# Mutating a nanobody against a Xanthomonas LprI-like protein

Target, the Xanthomonas lysozyme inhibitor LprI-like N-terminal domain-containing protein: MKRNTMLALVVVLGGLPALAHAQDCEEGATTAAQVRNCLSGKDDALLDKAYAETLRRARTQDATLAPKLSLAQASWLKFAQDSCEYTVASSTLQTNSNDARLMCMQTFIQARIRVLNGYQRALEQER

Starting nanobody (both chains are numbered sequentially): QVQLQESGGGLVQPGGSLRLSCAASGTTISIYKLGWYRQAPGKERELVASIMSPGNTRYAESVEGRFTISRDNVKNTLYLQMNSLKPEDTAMYYCRDIYSDSWGQGTQVTVSS

Here is the predicted structure of the unmutated complex.
Amino acid sequence: MKRNTMLALVVVLGGLPALAHAQDCEEGATTAAQVRNCLSGKDDALLDKAYAETLRRARTQDATLAPKLSLAQASWLKFAQDSCEYTVASSTLQTNSNDARLMCMQTFIQARIRVLNGYQRALEQER
Amino acid sequence: QVQLQESGGGLVQPGGSLRLSCAASGTTISIYKLGWYRQAPGKERELVASIMSPGNTRYAESVEGRFTISRDNVKNTLYLQMNSLKPEDTAMYYCRDIYSDSWGQGTQVTVSS
């Protein structure tokens, strides 16, 4: 008996391109929480990379820039944490608050990566 | 400036457990991204685990499932619970406030029979 076709429903998540690391996190995972934790870890690694590169360039350009970048990053983290506490506290949904907080933080992390990479693009244009 | 002080290192047999502590002062621990790093003899310092906010942790592959990073905001203390220790885990362990690039002095962990 021959199976000729398999209907594959492709679900397109809004605003997210299909990335290889997203598929890696789904491989071997048995729960949605496992996938979210894996994606959070990959986003955190990208944040570390973006910050470290920005910091390296700041130190090379002018010694006074590194303390300013460090302060901006710490302030960003406090802002993100406080914003996510408000989001979780103001929600009327019966969801796991730790999962909701994690998802909220991922949004801020992804935005921060774009900001940090933008600093590098601005420096490249001036050169 | 954040000041960091590690404790809890020592000598342990393979398969044993240790809990490292890092007491933080100068600012509240809840607003910083914190990490444990280790440096084995002749090797570069490497990330072991980091914590950014409640539930946002990351681990090196070599320690995943054996080590647990946590923090207590009331005590201003970062922890590393190390289970199923292996000789390869032998290193000087440091805590770090990642965004201020502040380091503790380190605590030695030695896993030997």

All structures and outcomes here were computed, not measured.

1. The first design tried p.Pro54Thr/p.Asp101Tyr. In the binder, Pro54 had grazed target Arg101, and Asp101 had formed a salt bridge with target Arg59. Predicted binding dropped sharply, leaving the starting nanobody as the incumbent. The model could not place the variant reliably. Losing the charge pair may have hurt, but neither mutation was tested alone.

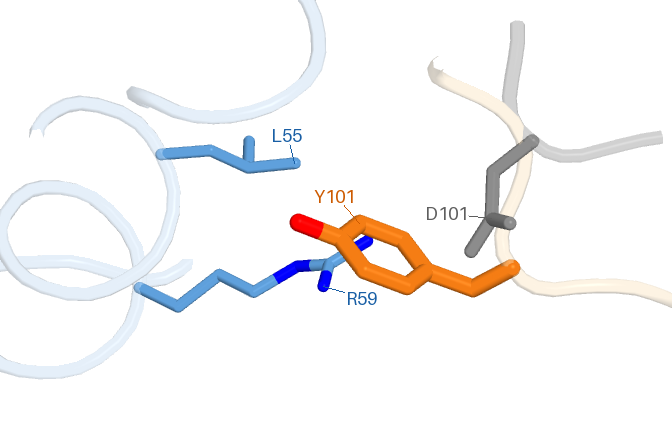
Binder p.Asp101Tyr, overlaid on the earlier pose near target Leu55 and Arg59, with the old side chain gray, the new one orange and target residues blue. Throughout, dashed lines are the polar contacts of just the one model drawn; the text goes by what most predictions agree on, which may be fewer bonds.

2. Before p.Ile31Tyr/p.Ser53Tyr/p.Asn56Tyr, binder Ile31 rested on target Lys78, Ser53 brushed target Gln81 and Met105, and Asn56 met target Leu102. The model expected binding to rise, and this design became the incumbent. Binder Tyr31, Tyr53 and Tyr56 hydrogen-bonded to target Asp82, Glu85 and Asp43, respectively, and the latter two covered target Met105. Tyrosine plausibly suited this mixed surface, offering a ring to nonpolar groups and a hydroxyl to acids.

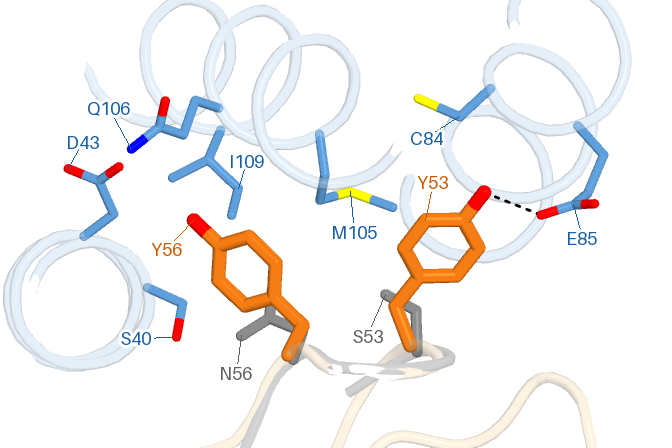
Binder p.Ser53Tyr/p.Asn56Tyr with target Asp43, Glu85, Met105 and Ile109.

3. Next came p.Tyr53Arg/p.Gly55Asp/p.Arg58Tyr. Binder Tyr53 had lain against target Glu85, Arg101 and Met105, Gly55 had skimmed target Asn37 and Ser40, and Arg58 had paired with target Asp44 and Asp48. Compared with the incumbent, these mutations produced much looser predicted binding. The new arginine only grazed target Gln81, the aspartate found no steady partner, and the tyrosine met target Asn37 and Gly41. Lost packing and salt bridges probably both mattered.

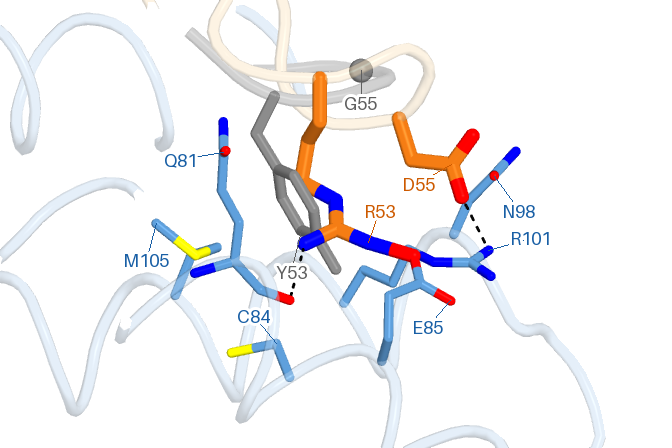
Binder p.Tyr53Arg/p.Gly55Asp with target Gln81, Glu85, Arg101 and Met105.

4. The mutations p.Tyr31Trp/p.Met52Val/p.Tyr56Ser replaced the tyrosines bonded to target Asp82 and Asp43, and a methionine touching target Leu47, Leu77 and Ile109. The model's call was greatly weakened binding. In a shifted pose, binder Trp31 had no stable contact, Val52 met only target Asp44, and Ser56 only target Asn37. The smaller CDR2 side chains likely left hydrophobic surface poorly filled.

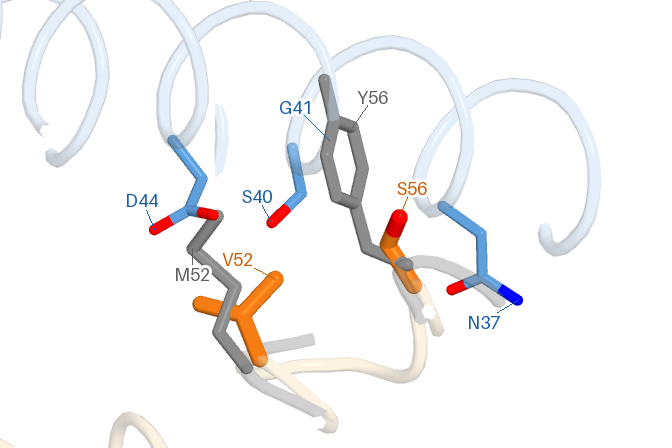
Binder p.Met52Val/p.Tyr56Ser near target Asn37, Ser40 and Asp44, with the old binder overlaid on the new pose.

5. With p.Tyr56Phe/p.Arg58Ala, the binder changed at the tyrosine bonded to target Asp43 and the arginine paired with target Asp44 and Asp48. Placed in the incumbent, the pair shifted predicted binding unfavorably. Binder Phe56 kept most of the ring's contacts but lacked the hydrogen bond, while Ala58 merely touched target Asp44. This suggested that the acidic patch rewarded polar partners.

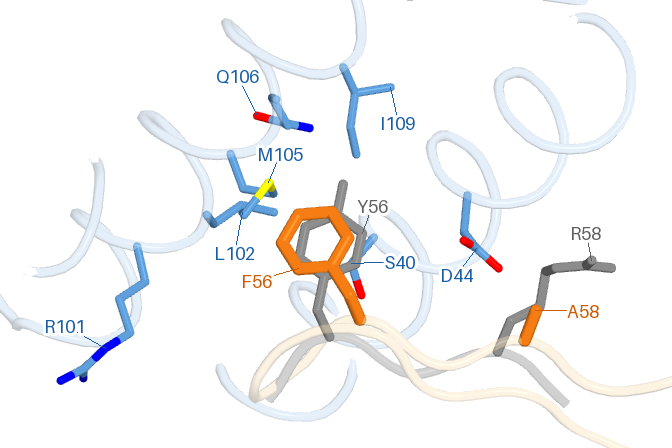
Binder p.Tyr56Phe/p.Arg58Ala with target Ser40, Asp44, Leu102 and Met105.

6. This design tried p.Pro54Tyr alone, replacing a proline in faint contact with target Arg101. Binding dropped, according to the model. The tyrosine reached target Glu85 and Arg101 and bonded to the backbone of target Gln81. However, binder Ser50 and Met52 lost their hydrogen bonds to target Asp44 and Gln81, so the ring may have cost its neighbors more than it added.

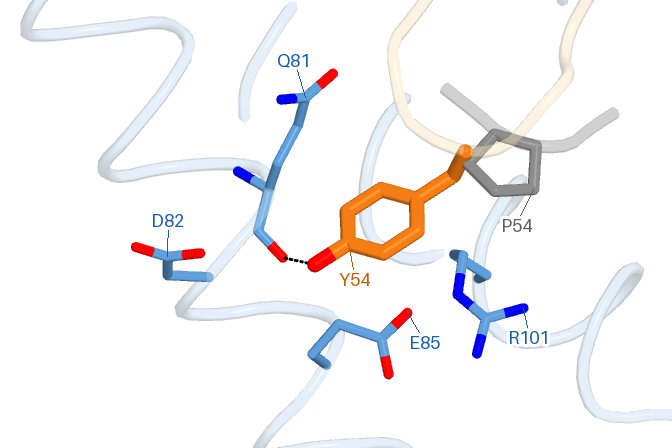
Binder p.Pro54Tyr with target Gln81, Asp82, Glu85 and Arg101.

7. In p.Pro54Tyr/p.Tyr56Ser, the same proline mutation accompanied replacement of the ring lying across target Leu102, Met105 and Ile109. The model expected binding to fall steeply. Binder Tyr54 met target Arg101 and Met105, while Ser56 offered only a hydrogen bond to target Ser40. The larger setback than in design 6 suggested that binder Tyr56 mattered in this pose.

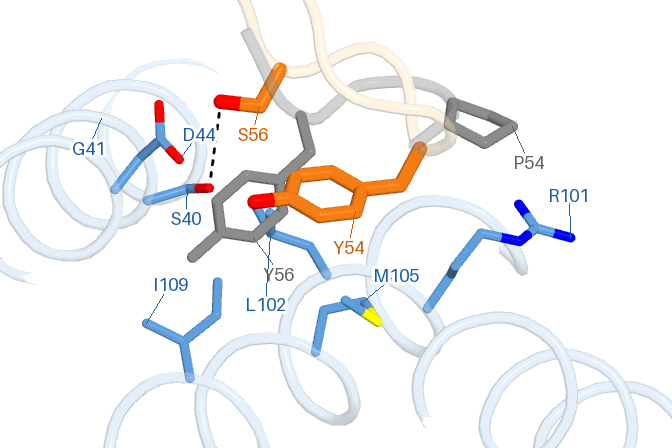
Binder p.Pro54Tyr/p.Tyr56Ser with target Ser40, Arg101, Leu102 and Met105.

8. The mutation p.Tyr31Asn replaced a binder residue that leaned on target Lys78 and hydrogen-bonded to target Gln81 and Asp82. It produced roughly equivalent predicted binding, and the incumbent stayed. Asparagine only brushed target Leu77, Lys78 and Gln81, implying that the tyrosine's contacts contributed little overall.

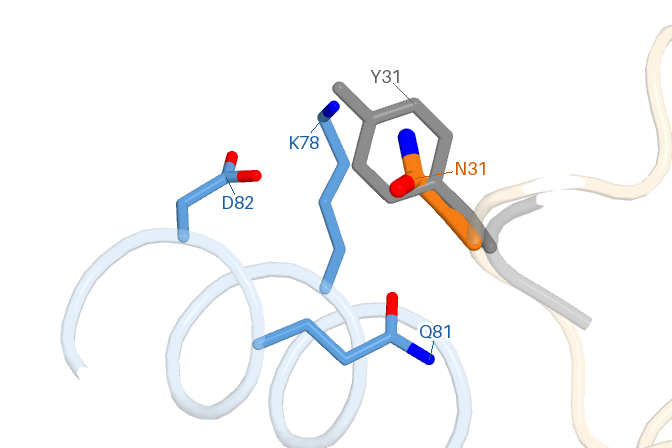
Binder p.Tyr31Asn with target Lys78, Gln81 and Asp82.

9. Before p.Met52Ile, the binder's methionine touched target Asp44, Leu47, Leu77 and Ile109, with its backbone bonded to target Gln81. The model's call was improved binding, making this the new incumbent. Isoleucine sat against target Leu77 and Gln81. Binder Asp101 regained its salt bridge to target Arg59 and Tyr99 its backbone bond to target Tyr51, although binder Tyr53 lost its bond to target Glu85. These mixed changes did not clearly explain the gain.

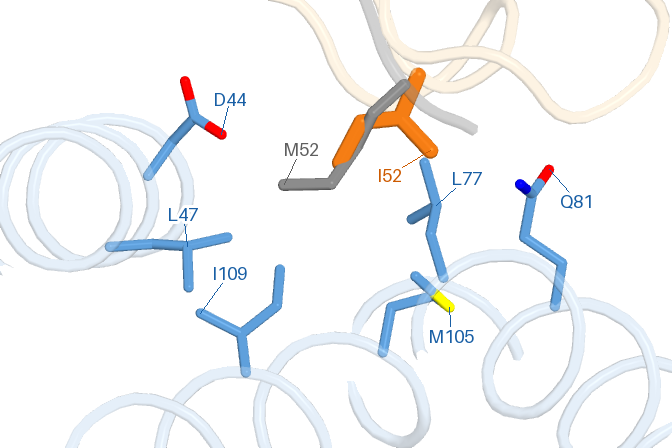
Binder p.Met52Ile with target Leu47, Leu77, Gln81 and Ile109.

10. Next, p.Tyr53His exchanged the binder ring resting on target Arg101 and Met105. In the incumbent, it moved computed binding in an unfavorable direction. Histidine kept only the arginine contact, perhaps being too small and polar to cover the methionine.

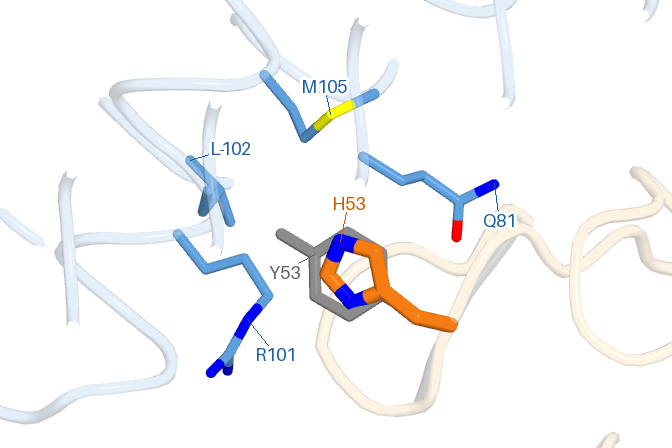
Binder p.Tyr53His with target Gln81, Arg101, Leu102 and Met105.

11. This design tried p.Tyr32Trp/p.Gly55Ala/p.Arg58Asn. Binder Tyr32 and Gly55 had grazed target Leu77 and Leu102, respectively, while Arg58 bridged target Asp44 and Asp48. Modelled binding dropped sharply. The nanobody adopted a different pose, with its Trp32 on target Leu102, Met105 and Ile109 and its Asn58 lacking a steady partner. Added bulk, lost salt bridges or both could have displaced it.

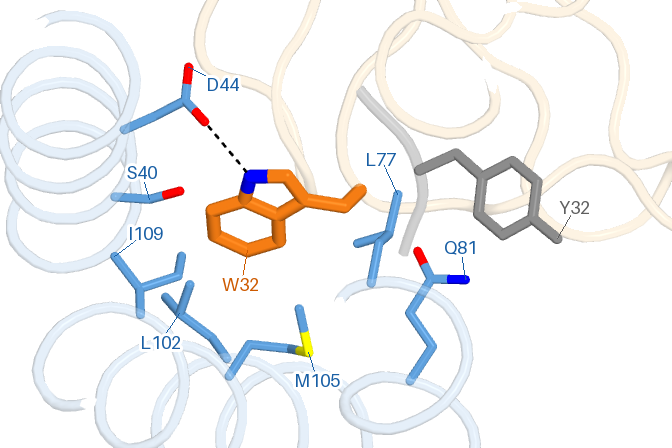
Binder p.Tyr32Trp near target Asp44, Gln81 and Met105, with the old binder overlaid on the new pose.

12. The pair p.Tyr32Ile/p.Pro54Tyr changed a binder tyrosine that skimmed target Leu77 and a proline by now without steady contact. The model expected binding to rise, and both mutations joined the incumbent. Binder Ile32 still only skimmed that leucine, while Tyr54 bonded to the backbone of target Gln81 and covered target Arg101 and Met105. The pose shifted, bringing binder Ile52 and Tyr53 to target Ser40. Given design 6, any benefit from binder Tyr54 apparently depended on isoleucine at position 32, 52 or both.

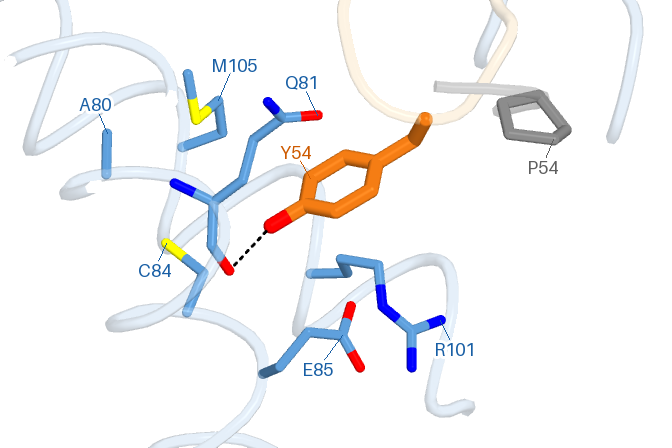
Binder p.Pro54Tyr with target Gln81, Glu85, Arg101 and Met105.

13. Before p.Tyr31Glu/p.Ile52Leu, binder Tyr31 contacted target Lys78 and Gln81, and Ile52 touched target Ser40 and Asp44. Against the incumbent, the pair produced looser predicted binding. Glutamate found no lasting partner, leucine kept isoleucine's contacts, and binder Tyr53 lost its bond to the backbone of target Ser40. Either the new charge or the altered branching might have been responsible.

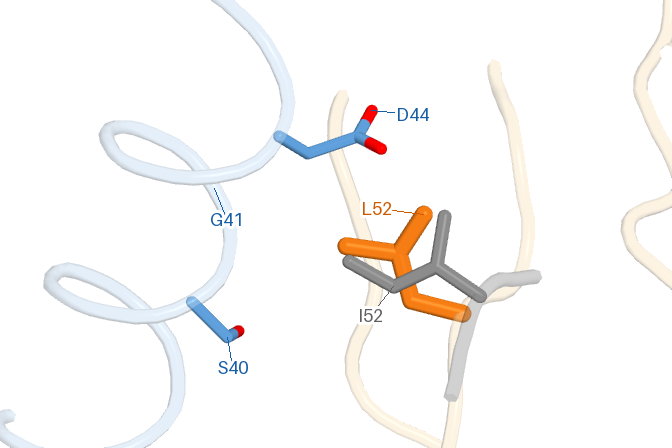
Binder p.Ile52Leu with target Ser40, Gly41 and Asp44.

14. The mutations p.Ser30Ile/p.Tyr99Glu replaced a serine brushing target Gln81 and a CDR3 tyrosine nestled among target Tyr51, Gln73, Ala74 and Leu77. The model's verdict was much weaker binding. Binder Ile30 made no steady contact. Binder Glu99 stayed in the patch but traded packing against target Tyr51 for a backbone hydrogen bond. A charge was probably costly on this partly nonpolar surface.

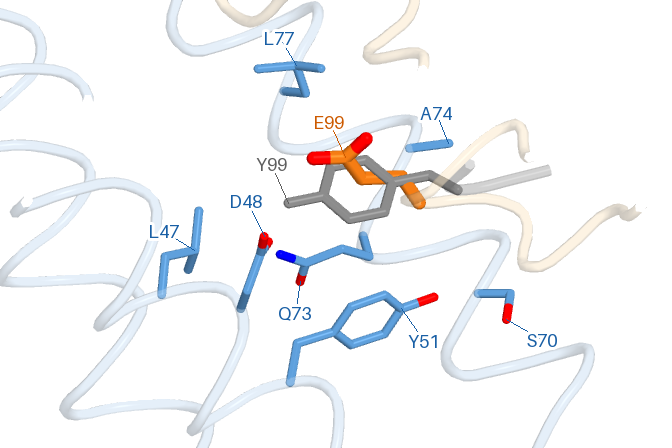
Binder p.Tyr99Glu with target Tyr51, Gln73, Ala74 and Leu77.

15. In p.Tyr31Arg/p.Tyr53Phe/p.Tyr99Glu, the outgoing binder tyrosines had touched target Lys78, Ser40 and Tyr51, respectively, among others. Placed in the incumbent, the mutations shifted predicted binding very unfavorably. The pose changed, leaving binder Arg31 and Glu99 without stable partners and Phe53 against target Ser40, Gly41 and Asp44. Losing the CDR3 ring and the hydroxyl at binder position 53 may have loosened both loops.

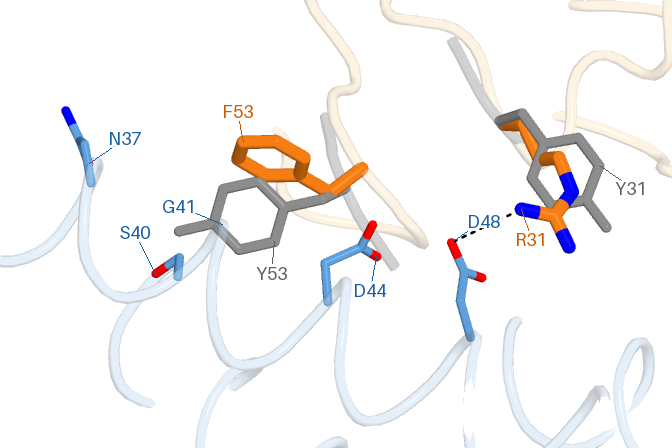
Binder p.Tyr31Arg/p.Tyr53Phe near target Ser40, Gly41 and Asp44, with the old binder overlaid on the new pose.

16. Before p.Ser30Asn/p.Tyr31Arg/p.Tyr53Leu was tried, binder Ser30 grazed target Gln81, Tyr31 leaned on target Lys78, and Tyr53 spanned target Ser40, Gln81, Met105 and Ile109. Binding dropped steeply, per the model. Binder Arg31 sat near the likewise positive target Lys78, and Leu53 retained only target Gln81 and Met105. Repulsion and reduced coverage were both plausible causes.

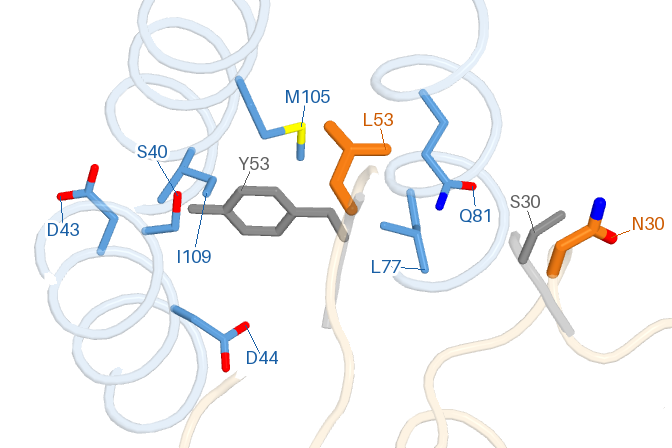
Binder p.Ser30Asn/p.Tyr53Leu with target Ser40, Gln81, Met105 and Ile109.

Design 12 was the best overall, with far better predicted binding than the start. It carried p.Ile31Tyr/p.Tyr32Ile/p.Met52Ile/p.Ser53Tyr/p.Pro54Tyr/p.Asn56Tyr.

Its sequence: QVQLQESGGGLVQPGGSLRLSCAASGTTISYIKLGWYRQAPGKERELVASIIYYGYTRYAESVEGRFTISRDNVKNTLYLQMNSLKPEDTAMYYCRDIYSDSWGQGTQVTVSS

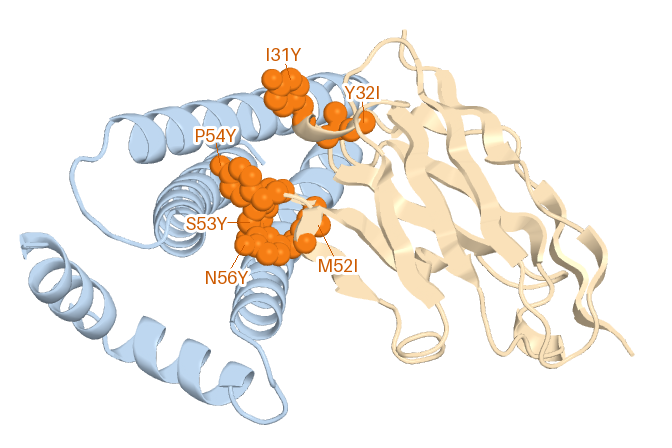
The final complex, with the target pale blue, the binder pale orange and side chains that differ from the start as orange spheres.

The predictions favored a binder combining positive charge with tyrosine rings. In the confidently modelled final interface, binder Lys33 (never mutated) and Arg58 paired with target Asp44 and Asp48. Binder Tyr53 and Tyr54 covered the surface around target Met105 and bonded to the target backbone, Tyr56 lay against target Arg36, Asn37 and Ser40, and Tyr99 occupied the patch around target Tyr51 and Leu77. Within the binder, isoleucine was preferred to methionine at 52, Tyr54 was favored only alongside Ile32 and Ile52, and position 31 tolerated neutral asparagine.

The predictions disfavored designs that removed binder Arg58, replaced Tyr53 or Tyr56, or put a charge at 31 or glutamate at 99, although most of that evidence came from combined mutations.